Scientist: How does a small helical binder hold on to a surface where aromatic and aliphatic side chains lie among charged ones? It has to cover the greasy parts without stranding a charge. That is the problem posed by this site on a DevR family CRISPR-associated autoregulator from Clostridiaceae.

The target sequence: MKILNENRFLNMAYFIEIIEGRLNGSSEQVETNRKTGFDNVSYVKKISGGRGIVSAPCQKFNIKRFMESNGLEISKKIKNGKKISISALPHKYVDEDIFGFMRADKDELTEEQYEKLDELEKKTLKKDGKKWVRNITKKRKSRFMMSPLVCTDYGKINLEWNIASTTGDSMPYCVETYSGIFEGISNLDINNISNFTVSNNEAEFRDYSDAEVNNKIVNEKELKISNKIKLDRIETCLRGLQYLSIQGNQNNHLTDTTPKFIILAEYSWGNNVFQGIIKKGGVDIQALAESLEDNDRFRISDIWIGVSRRIDNEKYKTLKEKLENEFNGMEYIHLGTVKQAFDGYLEYLKYSLDFEK

The starting minibinder: MEEEKAEAVAKLIKKVLKKLAKKGFSKKEVRIGIRSLMRRLARRFGISEEEVKEAVQSVKKDSKEDFEEAFKPYFEAVKEVL

Co-folded model of the target and the binder:
Amino acid sequence: MKILNENRFLNMAYFIEIIEGRLNGSSEQVETNRKTGFDNVSYVKKISGGRGIVSAPCQKFNIKRFMESNGLEISKKIKNGKKISISALPHKYVDEDIFGFMRADKDELTEEQYEKLDELEKKTLKKDGKKWVRNITKKRKSRFMMSPLVCTDYGKINLEWNIASTTGDSMPYCVETYSGIFEGISNLDINNISNFTVSNNEAEFRDYSDAEVNNKIVNEKELKISNKIKLDRIETCLRGLQYLSIQGNQNNHLTDTTPKFIILAEYSWGNNVFQGIIKKGGVDIQALAESLEDNDRFRISDIWIGVSRRIDNEKYKTLKEKLENEFNGMEYIHLGTVKQAFDGYLEYLKYSLDFEK
Amino acid sequence: MEEEKAEAVAKLIKKVLKKLAKKGFSKKEVRIGIRSLMRRLARRFGISEEEVKEAVQSVKKDSKEDFEEAFKPYFEAVKEVL
């Protein structure tokens, strides 16, 4: 008898604080300032109203870097002549396990090759002219869905004028920096991490085809990931968020991009329960309380809430007091530092994964 | 509550406690985990959390030695939850 058999969606909401930083420089839009004739090279308009964002792909890229630096294997592009493909081996590569993939491909056999196959394999192929063809496309849905980090208000924009010259000719240029609180939410599908599907139905989301298993491209034992390995993958991924480092083109401007607020809780339904709790003034405690009450029927775990002292002193004091006034004395709500919140959830995960076996 | 349902609930709780005892978790960690387990069992069986507690207490009377052995290392930590 399985102990439990329900979805486990880790819901998170968090904010970072950016102080005179450049974010997401790879998608910057350049506009010439008509008054000065210099380009505005640092401001990226990602959404209406000119608010700065840090894209989900940018966040995931930096989380992958963290996981790789901590000894986990990250997939690499495979180049065969003029084609570039992905590995599509999610049992081996943590990024393909957690973030998913899409690899479109096709298998083509000659008549001679087809006739050597057994009857089960022959059923996987369709005749196309003089060849036998099957779709070997593989696709895996992301287990970690992240919103962009979006500035809760218009950030403070500073212009820095610099001169690039080594020959006595000067070439002025402008760098834009901005400051503000950036909020985001995410959802992690705990049960489906390190869980792999094998199917001969190319229309489905499948991690492996039956042919890949039958032809020993992957070993069936390798597809049965232990809870220890699953925990290590999840923990390292969540530590990648806890220690989020967005490097970009910030050689002259250093900022701490780690979360300064975090809430973690597991829910059995797929809604993003913490959307909207972080607003222009910071964490809206009444919106948070409303979400916790409205979604309590789906709550699986305790609730961990973390706040860092490494924000404005008045903001810290106000937020901590509001959280304590609303939630103190509730045994299932754990208030602490950001590290304590991640640690608390991960300790719970360490043993609660065995509830699924 | 049905006797079969109460026995199924208690059996799952014993299985979890036995796994936790083997892993050597702290009493605080076990309490947090058991709180989560009770909510999930209540949902699975369509009963209240109080009814989950009653199911455990009912089996406890009938096979006290077996149940106490299952959570012996963590008895104080789980008593307030169960």

Colleague: All structures and outcomes here are model predictions, and experiments might show different effects on binding. Initially, the binder's first helix lies against target Ile3 and Phe355. Its second helix runs past target Tyr348 and Tyr351 and offers arginines to nearby acids.

Scientist: What happens with K23I, S36G and R44K?

Colleague: That mutant scores far below the starting design, with no reliable pose to inspect. In the original, binder Lys23 pairs with target Asp354, Ser36 hydrogen-bonds to Tyr348 and the Ile300 backbone, and Arg44 bonds to the Ile3 backbone. Isoleucine and glycine lack those polar groups, and lysine is shorter than arginine, but no single swap can be blamed.

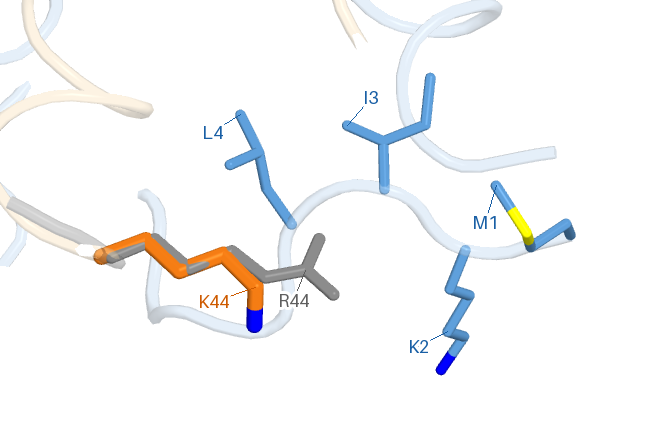
R44K beside target Met1, Lys2, Ile3 and Leu4, with the old side chain gray, the new one orange and target residues blue. Dashes in these pictures mark polar contacts in a single prediction; a bond that most other predictions lack is treated as absent in the text.

Scientist: And G33L with Q57R?

Colleague: It scores far above the start and becomes the current lead. Binder Gly33 offers only a backbone hydrogen bond to target Tyr351, whereas leucine nestles against Tyr348, Tyr351, Ser352 and Phe355. Position 57 has no lasting target contact either way. Filling that aromatic patch is the likely explanation, although the swaps are not tested separately.

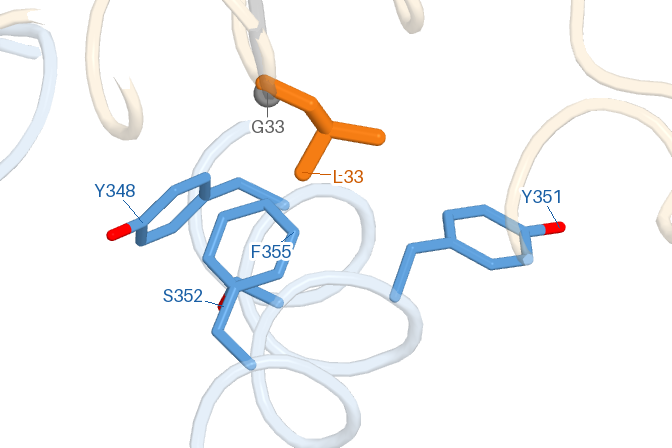
G33L among target Tyr348, Tyr351, Ser352 and Phe355.

Scientist: How do F25R, I32R and R40K fare?

Colleague: Far below the current lead, and the model cannot place the binder with confidence. In the lead, binder Phe25 rests on target Tyr351, and Ile32 on a patch including Trp304 and His334, so arginines would bring charge to packing positions. Binder Arg40 bridges target Glu6 and Glu356, which lysine's smaller charged group may do less well. Any of these could contribute.

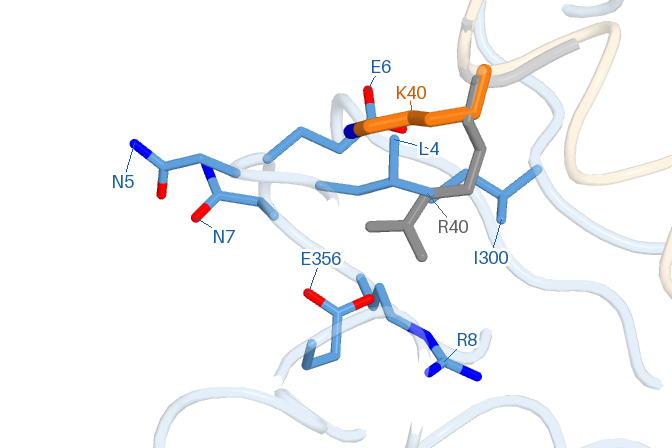
R40K overlaid on the earlier design's pose, near target Glu6, Arg8, Ile300 and Glu356.

Scientist: What about L12V, E29K and R43L?

Colleague: This mutant scores above the current lead and replaces it. Binder Glu29 sits next to a like charge, target Glu347; lysine turns that into a salt bridge and still lies against Tyr351. Binder position 12 shifts from target Ile3 to Glu356. Leu43 only grazes the target, giving up arginine's salt bridge to Glu6 and hydrogen bond to the Arg297 backbone. The charge reversal is the most plausible benefit, but the gain belongs to the set.

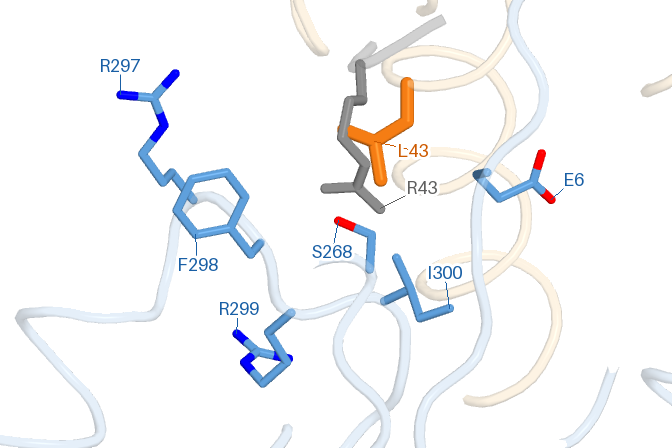
R43L near target Glu6, Ser268, Arg297, Phe298 and Ile300.

Scientist: Suppose we take K29Y, R35Q and R39E.

Colleague: The score falls far below the current lead, and no trustworthy pose emerges. Each swap removes a positive charge facing a target acid: binder Lys29 pairs with Glu347, Arg35 with Asp302 and Glu331, and Arg39 with Asp296. Glutamate at 39 could also repel Asp296. I infer that this charge matching matters collectively.

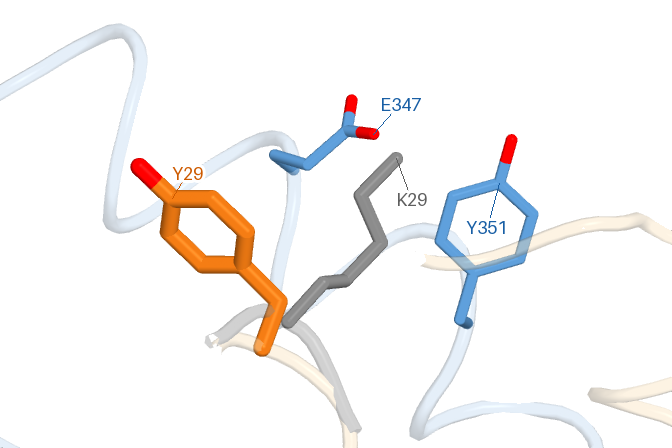
K29Y overlaid on the earlier design's pose, beside target Glu347 and Tyr351.

Scientist: What comes of F25L, K27D and S36G?

Colleague: A score above the current lead, so all three carry forward. Binder Leu25 keeps phenylalanine's contact with target Tyr351, and position 27 makes no persistent contact before or after. Gly36 loses serine's hydrogen bonds and merely brushes target Ile300 and Tyr348. The contacts don't explain the gain. S36G also appears in the first mutant, so its presence alone doesn't decide an outcome.

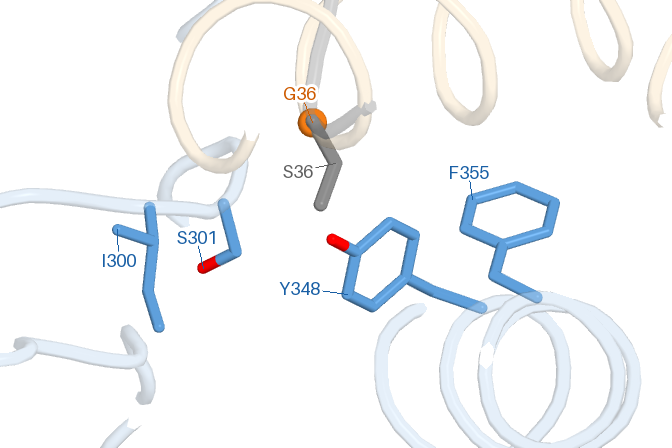
S36G near target Ile300, Ser301, Tyr348 and Phe355.

Scientist: Where do K23S, K28R and L43V land?

Colleague: About level with the current lead, which stays. Binder position 23 trades target Tyr351 for Phe355, Arg28 turns a glancing contact with His334 into a hydrogen bond, and Val43 settles against Asn5 and Ser268. Meanwhile binder Arg40 loses its salt bridge to target Glu6. Gains and losses may cancel.

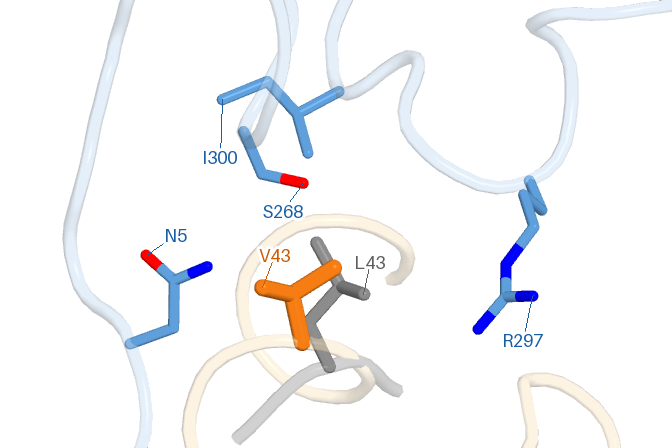
L43V beside target Asn5, Ser268, Arg297 and Ile300.

Scientist: And L33F, G36A and R39Q?

Colleague: Together they score far below the current lead. Binder Phe33 touches the same target aromatics as leucine, plus Ser352, and Ala36 makes fuller contact with Tyr348. Gln39 stays against target Ile300 but loses arginine's salt bridge to Asp296 and hydrogen bonds to the Asp296 and Arg299 backbones. That loss is a natural suspect, though the added bulk at 33 and 36 could also fit poorly.

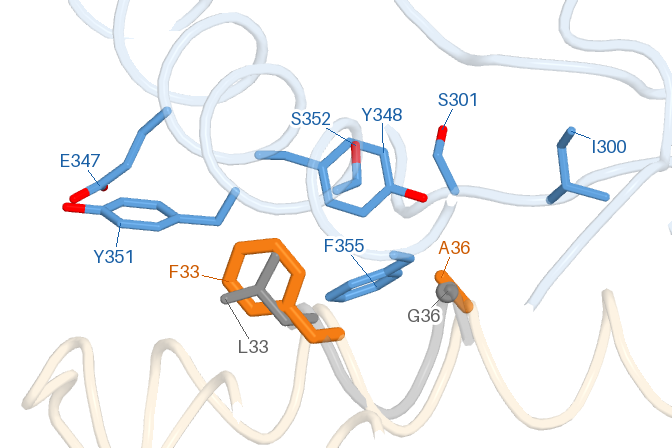
L33F and G36A near target Ile300, Tyr348, Tyr351, Ser352 and Phe355.

Scientist: What do K19A and R44A do?

Colleague: They leave the score essentially unchanged, and the current lead stands. Binder Ala19 drops lysine's hydrogen bonds to the target backbone at Asp354 and Lys357. Ala44 drops arginine's bond to the Lys2 backbone but still touches Ile3. Those bonds seem dispensable, perhaps because water serves nearly as well near flexible chain ends. New packing elsewhere, such as binder Phe45 on target Ile3, may also compensate.

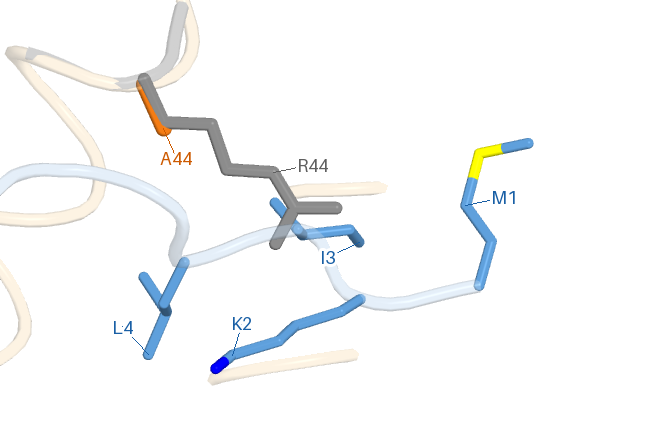
R44A beside target Met1, Lys2, Ile3 and Leu4.

Scientist: How about R40I with R44W?

Colleague: That pair scores far below the current lead, leaving the pose uncertain. Isoleucine cannot reproduce binder Arg40's salt bridges to target Glu6 and Glu356. Since alanine is tolerated at 44, losing that arginine is an unlikely explanation on its own. I suspect position 40, but tryptophan could also crowd the target near Ile3.

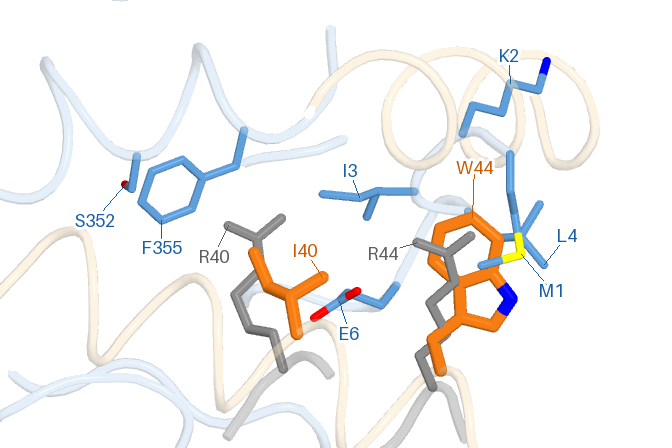
R40I and R44W overlaid on the earlier design's pose, near target Ile3, Leu4, Glu6 and Phe355.

Scientist: What is the result for K15E, V16A and L25M?

Colleague: Roughly a tie, so the current lead is kept. Binder Glu15 loses lysine's hydrogen bond to the target Lys357 backbone, while Ala16 still meets Phe355 and Met25 still meets Tyr351. This suggests another expendable bond at the chain end, and some freedom in the size of those nonpolar side chains.

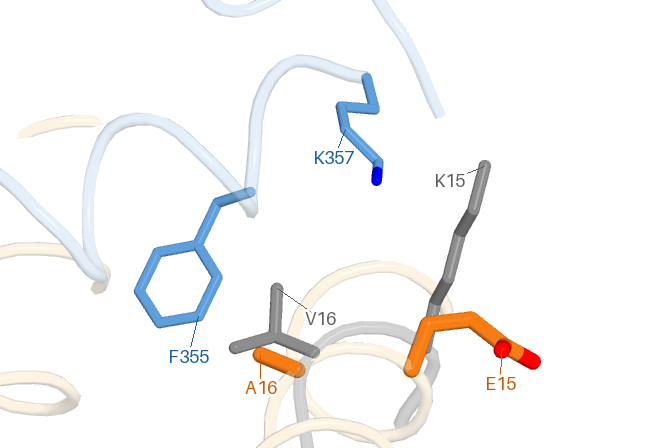
V16A and K15E beside target Phe355 and Lys357.

Scientist: And K11E plus L41V?

Colleague: The score is much the same, and neither swap is retained. Binder Lys11 only skims target Met1, and glutamate makes no regular contact. Binder Leu41 has no stable target partner in the current lead, and valine just brushes Leu4. There seems little to gain or lose at these margins.

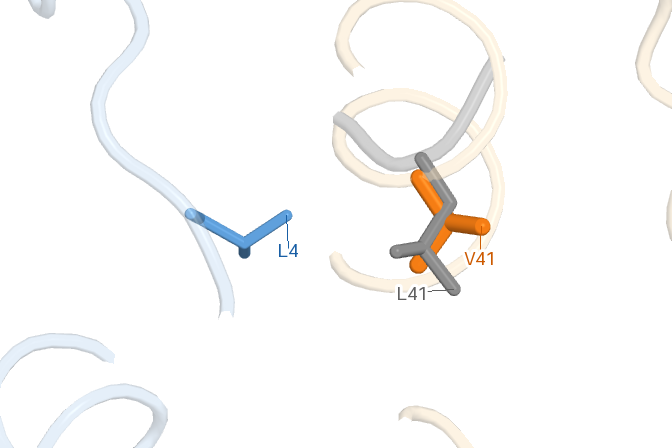
L41V near target Leu4.

Scientist: How does the mutant with L33P, R35K and R44L compare?

Colleague: It scores far below the current lead, without a dependable pose. Proline would remove binder Leu33's reach into the target's aromatic patch and probably distort the second helix. Lysine at 35 keeps the charge but may not match arginine's bonds to target Asp302 and Glu331. Leucine at 44 cannot make arginine's bond to the Lys2 backbone, though neither can the tolerated alanine. Proline is my main suspect, but it isn't isolated.

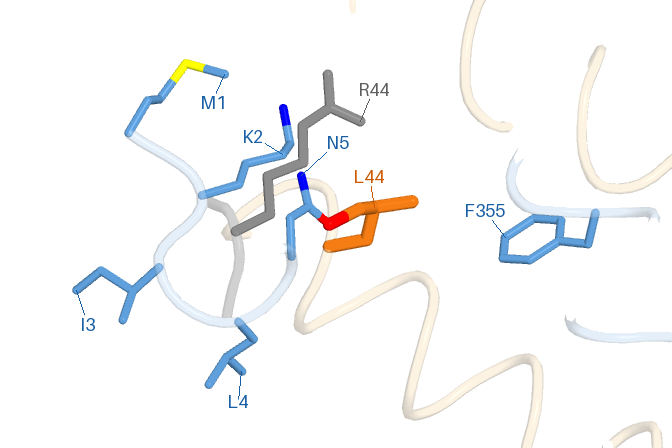
R44L near target Met1, Lys2, Ile3, Leu4 and Phe355.

Scientist: What about K23R, I32A and L37R?

Colleague: They score below the current lead. Binder Arg23 stays on target Tyr351 and adds a salt bridge to Asp354. However, Ala32 loses isoleucine's contact with Trp304 and hardly reaches Asp302 or His334, while Arg37 gives up leucine's contact with Phe355. The lost packing probably outweighs the new ion pair.

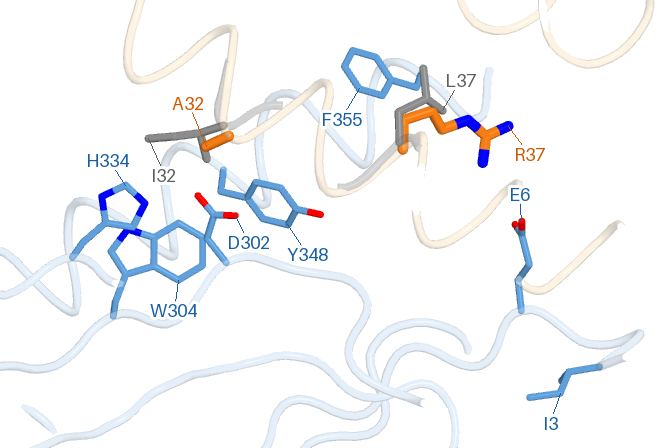
I32A and L37R near target Asp302, Trp304, His334, Tyr348 and Phe355.

Scientist: And V16I with Y74L?

Colleague: It scores on a par with the current lead and is not adopted. Binder Ile16 leans on target Phe355 just as valine does, and position 74 has no sustained target contact with either side chain. The extra carbon at 16 brings no apparent advantage.

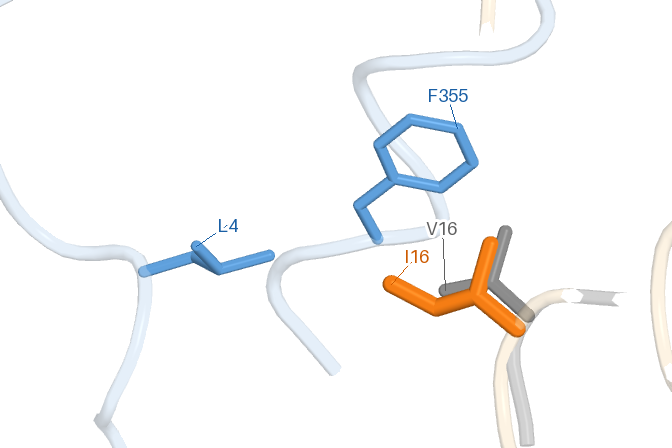
V16I beside target Leu4 and Phe355.

Scientist: Which design is best overall?

Colleague: The one carrying L12V, F25L, K27D, E29K, G33L, S36G, R43L and Q57R. It scores far above the start, and its interface is predicted with confidence.

Its sequence: MEEEKAEAVAKVIKKVLKKLAKKGLSDKKVRILIRGLMRRLALRFGISEEEVKEAVRSVKKDSKEDFEEAFKPYFEAVKEVL

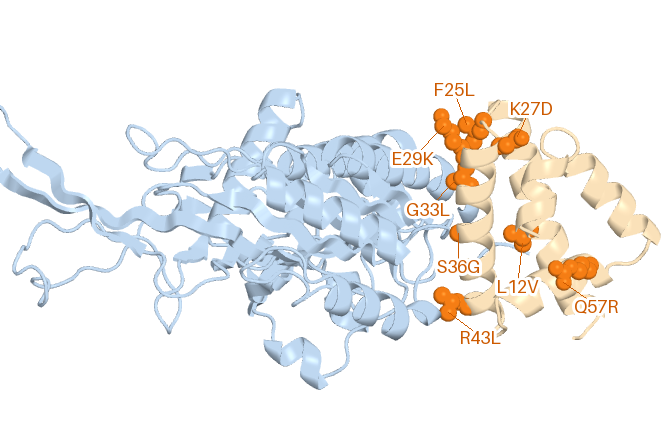
The whole final complex, with the target pale blue, the binder pale orange and side chains that differ from the start shown as orange spheres.

Scientist: So what does this target want from a binder?

Colleague: The predictions favor an interface carried mainly by the binder's second helix, with nonpolar side chains on the target's aromatics. That means leucine at 33 against Tyr348, Tyr351 and Phe355, isoleucine at 32 against Trp304 and His334, and leucine at 37 against Phe355. Binder positions 16 and 25 accept several nonpolar sizes, and glycine suffices at 36.

They also favor positive charges facing the target's acids: binder Lys29 for Glu347, Arg35 for Asp302 and Glu331, Arg39 for Asp296, and Arg40 for Glu6 and Glu356. Hydrogen bonds from binder positions 15, 19 and 44 to the target's chain ends look optional.

They argue against replacing the arginines at 35, 39 and 40, charging or shrinking the packing residues at 32 and 37, and putting proline at 33. Because the swaps come in groups, each preference is an inference, and any gain in affinity remains a prediction.